Engineer: The target is an M67 family metallopeptidase from Actinomycetota: MVELDTLFAKEIVEHGLREFPNEACGLIAGTDGSAVKVFTMRNMDESAMSYRLDPTEQLRVTKEIEEAGSELWGIYHTHTHTEAYPSETDRDRARWVQPFYPDVYYLVVSLSDRDSPVVRAFRITDGEVAEEELTIR

The starting nanobody, numbered sequentially, is: EVQLVESGGGLVQPGGSLTLSCAASGFTVSDYSMAWYRQAPGKKRELVAAIDSSGLTNYMDSVKGRFTISRDNAKNSVYLQMNSLRAEDTAVYYCARFDLGTMRPLSWGQGTLVTVSS

The predicted pose of the binder on its target:
């Protein structure tokens, strides 16, 4: 079971709505298994169908996470026209991430109904997707 | 410009040891996750060992207890100490920087050949 503070979920959704129709993305720091800070980031692809984090921002963010004594907890992105589920590209990328961040959560937000955004959380291990029960409170 | 230069490969007998070096320029190794990969003839490139920016290490199962990844921040270098070498360790070894922005290794060296043969 994964818990996400309502304020963080709101921040992620609002970021996705601001960037619509482009995908939004970012990083989430955590301590002791709990999310503690959201880092909204620029999608360098500027695309409705793909995302790529800004390399300069990712370096700054990862150093800030380490200096705070926390860890990378999650990576999020939005789908503007499809369901909240990792694509084949997302699963393929997770294979490269896994050696460095084996416990990271992937949060996928669907904005296909912008009045009713859907947030789902996943683990991706060796390309296999496992959905985590997400509680927003 | 990001550059990685591997060295230290060679011919060694089974049970022997080698130390591979990866000299980096254009970035600070301690800011990034770094890894050693290897590729045997006709096989896919596979992860051998990884060290993240905090210094935490991970290894593929077949090398645990035999290989050690480390870094020297003063020399901006990453090392792979290989002990108890086996014939199946024969491969070209590559140093790589992992780039979280693209979620893949983007910078590779030219590799250094390790041959384990009697």
């Amino acid at each position: 079971m994964v818990e996400l503070d309502t304020l963080f979920a709101k921040e992620i959704v609002e970021h996705g709505l601001r960037e619509f129709p482009n995908e939004a993305c970012g990083l989430i720091a955590g301590t002791d298994g709990s999310a503690v800070k959201v880092f909204t980031m620029r999608n360098m692809d500027e695309s409705a169908m793909s995302y790529r984090l800004d390399p300069t921002e990712q370096l700054r963010v990862t150093k800030e996470i380490e200096e705070a004594g926390s860890e990378l907890w999650g990576i999020y992105h939005t789908h503007t026209h499809t369901e909240a589920y990792p694509s084949e590209t997302d699963r393929d990328r997770a294979r490269w991430v896994q050696p460095f961040y084996p416990d990271v959560y992937y949060l996928v937000v669907s904005l296909s109904d912008r009045d009713s955004p859907v947030v789902r959380a996943f683990r991706i291990t060796d390309g296999e997707v496992a959905e985590e029960e997400l509680t927003i409170r | 410009e990001v550059q990685l230069v591997e060295s230290g490969g060679g011919l060694v007998q089974p049970g022997g040891s080698l130390t591979l070096s990866c000299a980096a320029s254009g970035f600070t190794v301690s800011d990034y996750s770094m890894a050693w990969y290897r590729q045997a003839p006709g096989k896919k490139r596979e992860l051998v060992a990884a060290i993240d920016s905090s210094g935490l290490t991970n290894y593929m199962d077949s090398v645990k207890g035999r290989f050690t990844i480390s870094r020297d921040n003063a020399k901006n270098s990453v090392y792979l100490q290989m002990n108890s070498l086996r014939a199946e360790d024969t491969a070209v070894y590559y140093c790589a920087r992992f780039d979280l922005g693209t979620m893949r290794p983007l910078s590779w060296g030219q590799g250094t050949l390790v041959t384990v043969s009697s």

Analyst: Every structure and outcome here is a computational prediction, not a laboratory measurement.

Engineer: The first round is p.Asp52Ile in the binder's CDR2. What happens?

Analyst: Asp52 only grazes target Phe100. With the change, predicted affinity increases greatly. Ile52 lies against target Phe100 and Tyr101, whose rings probably suit a hydrocarbon neighbour better than a charge. This becomes the parent sequence.

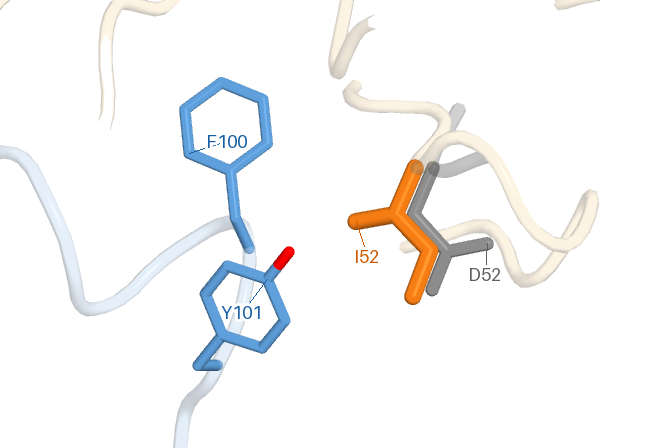
Close-up of p.Asp52Ile, with the old side chain gray, the new one orange, and target Phe100 and Tyr101 blue. Here and below, any dashes link polar atoms that lie close in one sampled model; the text follows the consensus of the predictions, so the two can differ.

Engineer: What about p.Phe98Gly/p.Gly101Glu/p.Arg104Gln in CDR3?

Analyst: Phe98 touches target Trp96, Val97 and Phe100. Binder Gly101 shares a backbone hydrogen bond with target Leu53, and binder Arg104 meets target Trp96 and salt-bridges target Asp92. Predicted affinity decreases sharply, and no reliable pose emerges. Lost aromatic packing or a buried charge could contribute, but the changes cannot be separated.

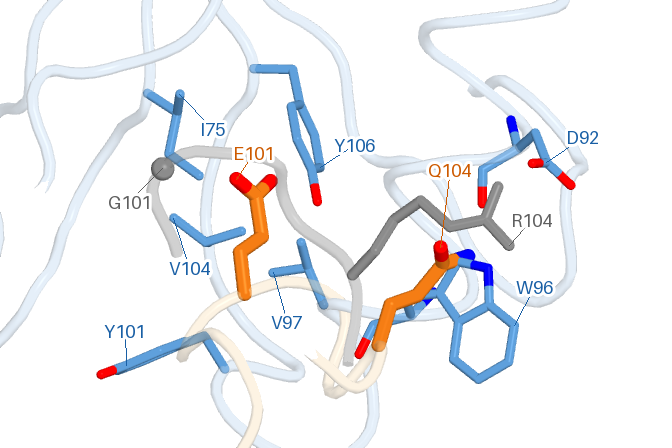
Changes p.Gly101Glu/p.Arg104Gln laid onto the earlier pose, near target Ile75, Asp92, Trp96 and Val97.

Engineer: And p.Ser53Ile in CDR2?

Analyst: Ser53 hydrogen-bonds to target Glu66. Replacing it increases predicted affinity, so the change is kept. Ile53 rests on target Thr62 and Lys63 while its backbone bonds to Glu66, apparently adding packing without sacrificing the polar link.

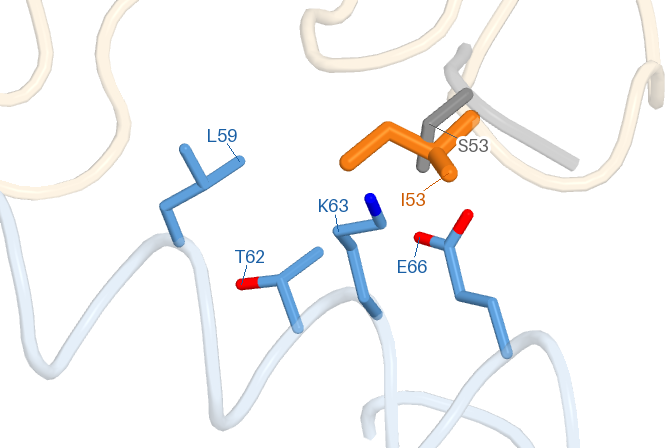
Change p.Ser53Ile beside target Leu59, Thr62, Lys63 and Glu66.

Engineer: How does p.Asp31Leu in CDR1 fare?

Analyst: Asp31 touches target Leu59 and forms a salt bridge with target Lys63. There is a large decrease in predicted affinity. Leucine keeps the Leu59 contact but cannot pair charges, and binder Ile52 and Ile53 lose contacts too. The bridge may steady this particular pose.

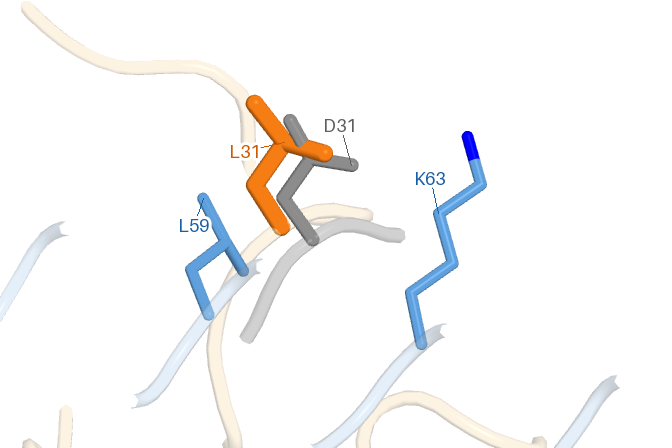
Change p.Asp31Leu with target Leu59 and Lys63.

Engineer: What does p.Thr102Tyr do in CDR3?

Analyst: Thr102 sits against target Arg52. Predicted affinity is essentially unchanged. Tyrosine meets the same residue, so its ring seems to add little, and the parent sequence stays.

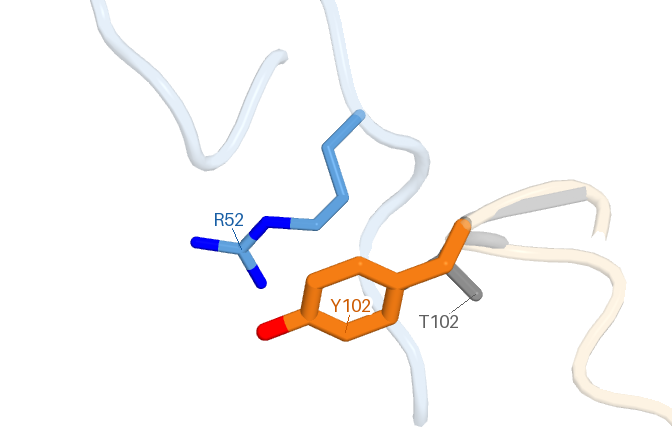
Change p.Thr102Tyr beside target Arg52.

Engineer: Next is p.Gly101Phe/p.Met103Gly/p.Pro105Lys, also in CDR3.

Analyst: Gly101 has its backbone bond to target Leu53. Binder Met103 touches target Tyr51, Ile75, Arg93 and Val97, and binder Pro105 touches target Trp96. Predicted affinity increases, making this the parent sequence.

The binder shifts, and its Phe101 nestles among target Leu27, Leu53, Gln58, Leu72, Ile75 and Val97, while its Gly103 and Lys105 merely brush target Trp96. Binder Ser54 and Leu56 gain contacts, and Asp31 loses its salt bridge. Filling that mostly hydrophobic pocket plausibly helps, though no change is tested alone.

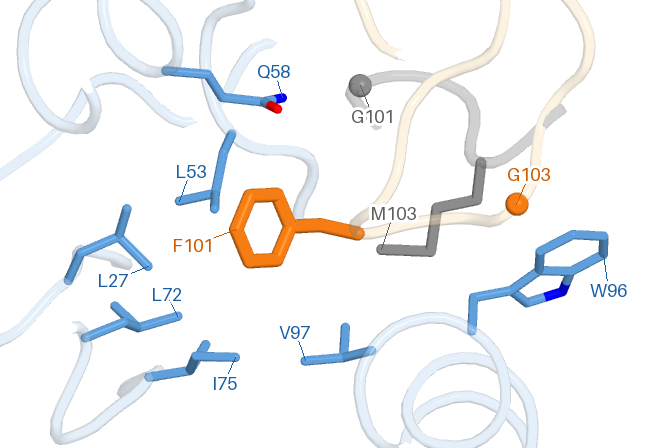
Changes p.Gly101Phe/p.Met103Gly, with the old binder laid onto the new pose, near target Leu27, Leu53, Leu72, Ile75 and Trp96.

Engineer: What follows from p.Ser54Lys/p.Leu56Val/p.Lys105Glu?

Analyst: In CDR2, Ser54 hydrogen-bonds to target Tyr101, and Leu56 covers target Phe100 and Tyr101. Binder Lys105 hardly reaches target Trp96. Together the changes decrease predicted affinity substantially. Lys54 meets target Glu66, Val56 retains only target Phe100, and Glu105 has no stable partner. A looser hold on target Tyr101 may be responsible.

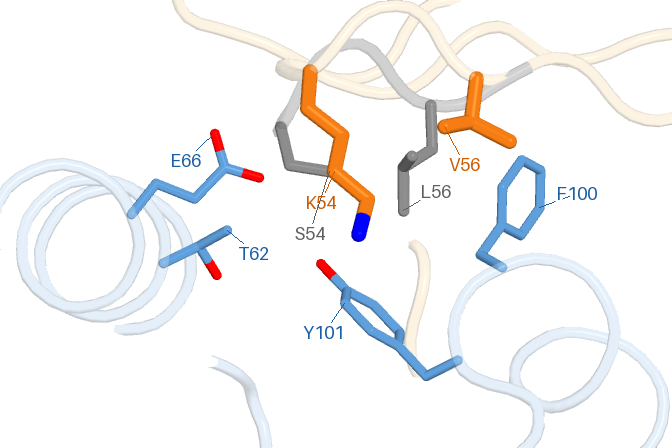
Changes p.Ser54Lys/p.Leu56Val with target Thr62, Glu66, Phe100 and Tyr101.

Engineer: And p.Leu56Arg alone?

Analyst: This replaces the leucine lying on target Phe100 and Tyr101. Predicted affinity decreases steeply. Arg56 finds no lasting contact, the pose moves, and binder Ser54 loses its hydrogen bond. Those rings appear to favor a nonpolar side chain long enough to reach both.

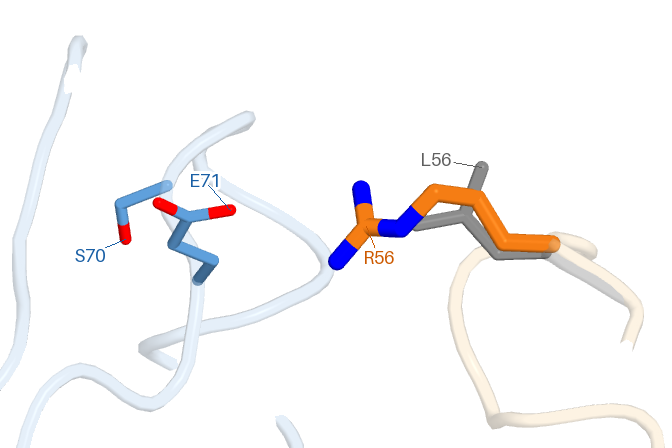
Change p.Leu56Arg, with the old binder laid onto the new pose, near target Ser70 and Glu71.

Engineer: How about p.Phe101Gly/p.Arg104Gly/p.Lys105Pro?

Analyst: Phe101 fills the pocket around target Leu27 and Ile75. Binder Arg104 now sits near the like charge of target Arg52, and binder Lys105 skims target Trp96. The result is a large decrease in predicted affinity, with no dependable pose. Emptying the pocket is a likely cause, although two extra glycines could also loosen the loop.

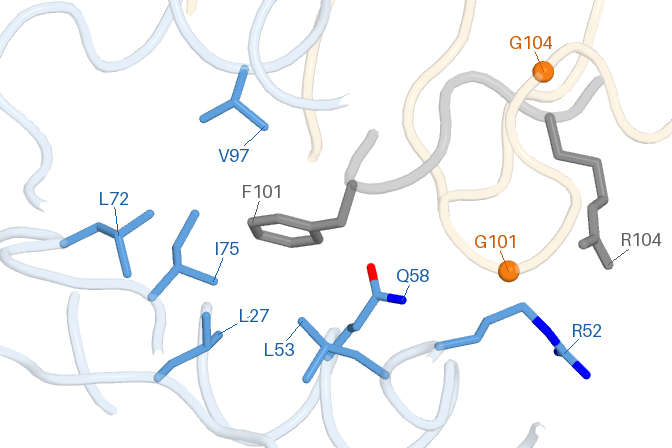
Changes p.Phe101Gly/p.Arg104Gly laid onto the earlier pose, near target Leu27, Arg52, Leu53 and Ile75.

Engineer: What happens with p.Leu100Phe in CDR3?

Analyst: Binder Leu100 contacts target Val97, Phe100 and Tyr101. Predicted affinity decreases markedly. The new ring keeps those partners, and the residue adds packing and a backbone hydrogen bond to target Trp96, so its own contacts don't explain the result. Its bulk may disturb others: binder Phe101 loses target Val97, and binder Asn58 loses target Pro99.

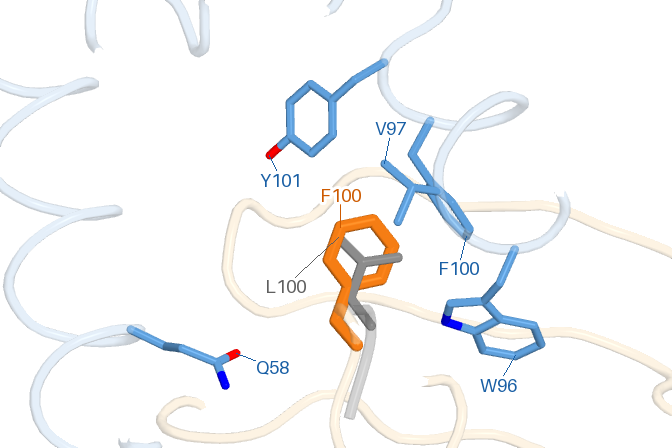
Change p.Leu100Phe among target Trp96, Val97, Phe100 and Tyr101.

Engineer: Take p.Leu56Arg/p.Thr102Tyr/p.Arg104Tyr.

Analyst: Leu56 lies on target Phe100 and Tyr101, Thr102 touches target Arg52 and Arg93, and Arg104 is near target Arg52. This round greatly decreases predicted affinity. In a shifted pose, Arg56 bonds to the backbone of target Phe100, Tyr102 adds target Tyr51, and Tyr104 grazes target Arg93. Since p.Leu56Arg is costly alone, it could account for the loss.

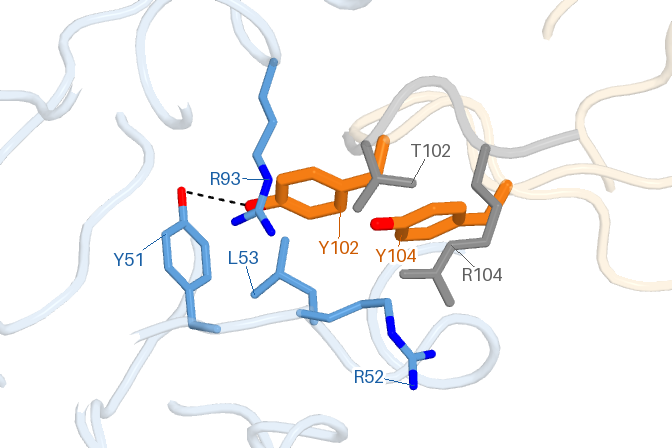
Changes p.Thr102Tyr/p.Arg104Tyr with target Tyr51, Arg52, Leu53 and Arg93.

Engineer: What of p.Ile52Met/p.Asp99Pro/p.Gly103Glu?

Analyst: Ile52 contacts target Phe100 and Tyr101, Asp99 hydrogen-bonds to target Gln58, and Gly103 brushes target Trp96. Predicted affinity decreases by a wide margin. The binder moves, its Met52 keeps only target Phe100, and its Pro99 and Glu103 scarcely touch anything. Reduced aromatic coverage and the missing hydrogen bond may both matter.

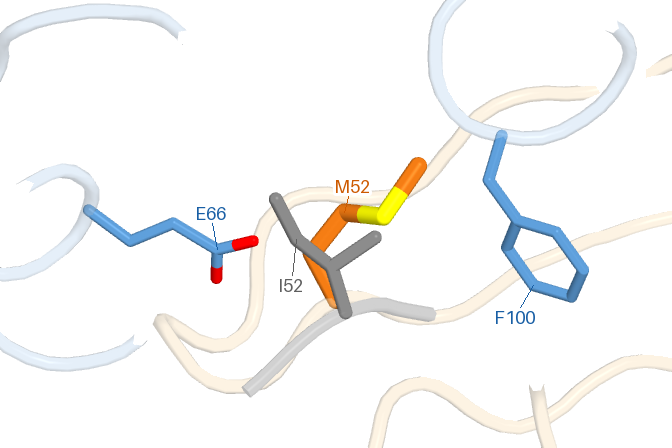
Change p.Ile52Met, with the old binder laid onto the new pose, beside target Glu66 and Phe100.

Engineer: And p.Leu100Tyr?

Analyst: The leucine sits against target Val97, Phe100 and Tyr101. A sharp decrease in predicted affinity follows. Tyrosine retains only target Tyr101. Together with the phenylalanine result, this suggests the site fits a branched aliphatic side chain better than a ring.

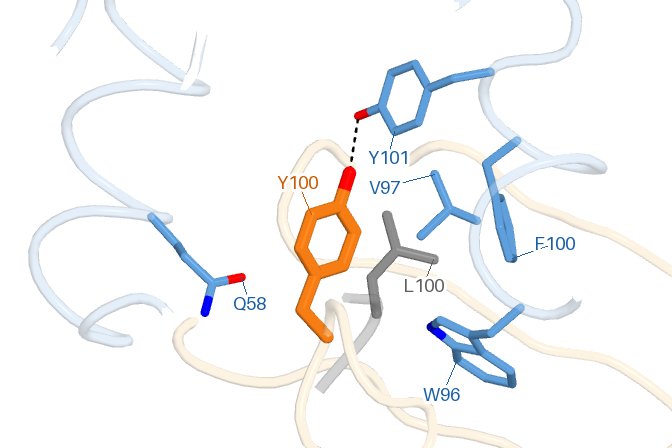
Change p.Leu100Tyr among target Trp96, Val97, Phe100 and Tyr101.

Engineer: How does p.Thr102Phe compare with the parent sequence?

Analyst: Thr102 touches target Arg52 and Arg93. Predicted affinity decreases strongly. Phe102 meets target Tyr51, Arg52 and Leu53, with a backbone bond to target Arg93, but the pose shifts and binder Ser54 and Leu56 lose target Tyr101. Tyrosine was neutral here in an earlier parent sequence, so the cost of a ring may depend on the surrounding loop.

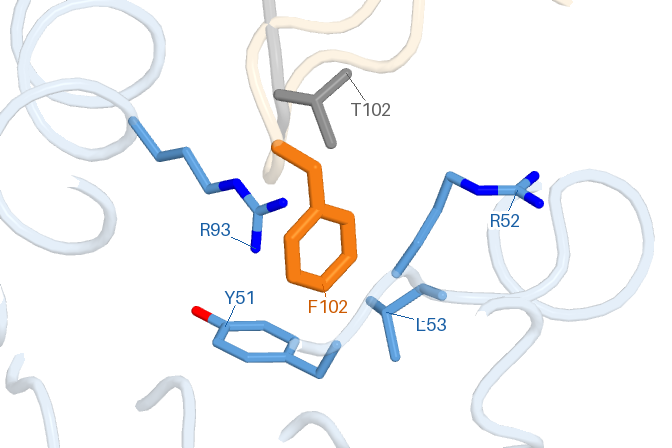
Change p.Thr102Phe beside target Tyr51, Arg52, Leu53 and Arg93.

Engineer: What comes of p.Phe98Trp/p.Thr102Tyr/p.Gly103His in CDR3?

Analyst: Binder Phe98 rests on target Trp96, which binder Gly103 only skims, and binder Thr102 contacts target Arg52 and Arg93. Predicted affinity decreases greatly, and the binder cannot be placed reliably, leaving no contacts to explain the loss. Three larger side chains may crowd the loop, but none can be singled out.

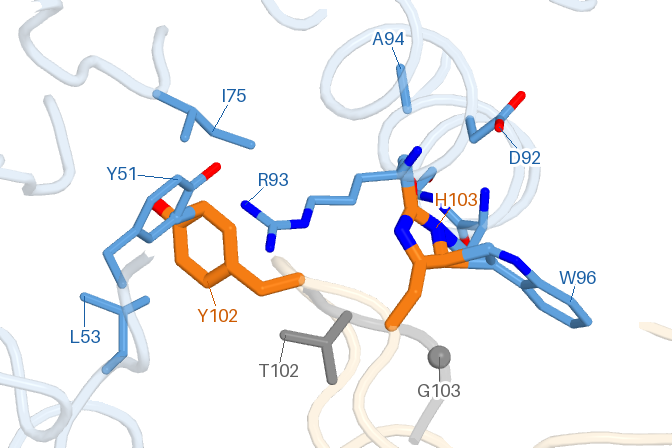
Changes p.Thr102Tyr/p.Gly103His near target Tyr51, Leu53, Arg93 and Trp96.

Engineer: Which design is best overall?

Analyst: The one carrying p.Asp52Ile/p.Ser53Ile/p.Gly101Phe/p.Met103Gly/p.Pro105Lys. Its predicted affinity is far above the start's, and its interface is modelled with confidence.

Its sequence is: EVQLVESGGGLVQPGGSLTLSCAASGFTVSDYSMAWYRQAPGKKRELVAAIIISGLTNYMDSVKGRFTISRDNAKNSVYLQMNSLRAEDTAVYYCARFDLFTGRKLSWGQGTLVTVSS

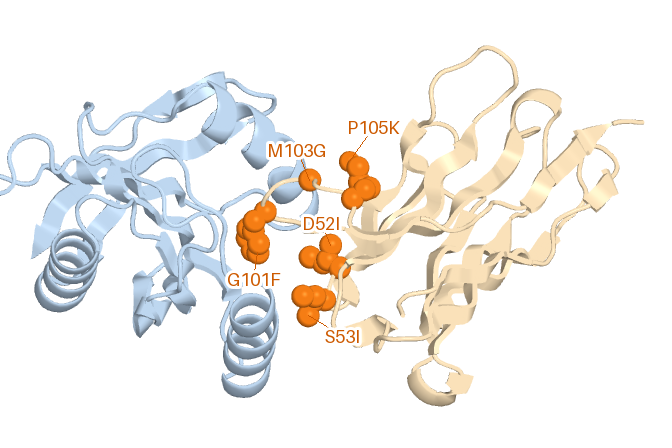
The final complex, with the target pale blue, the binder pale orange, and side chains that differ from the start as orange spheres.

Engineer: What does this target want from a binder?

Analyst: The predictions favor well-fitted hydrophobic side chains. Binder Ile52, Leu56 and Leu100 supply aliphatic packing around target Phe100 and Tyr101, and binder Ile53 covers the target helix at Leu59 and Thr62. Binder Phe98 meets target Trp96, while binder Phe101 fills the pocket around target Leu27 and Ile75, though the evidence for both rings comes from combined changes. Small polar residues complete the interface, with binder Ser54 bonding to target Tyr101 and binder Asp99 to target Gln58.

On the binder, the predictions also favor keeping Asp31 over leucine, and avoiding arginine at 56, rings at 100 and, in the final loop, phenylalanine at 102. Extra contacts at one position seem not to pay when they loosen the packing elsewhere.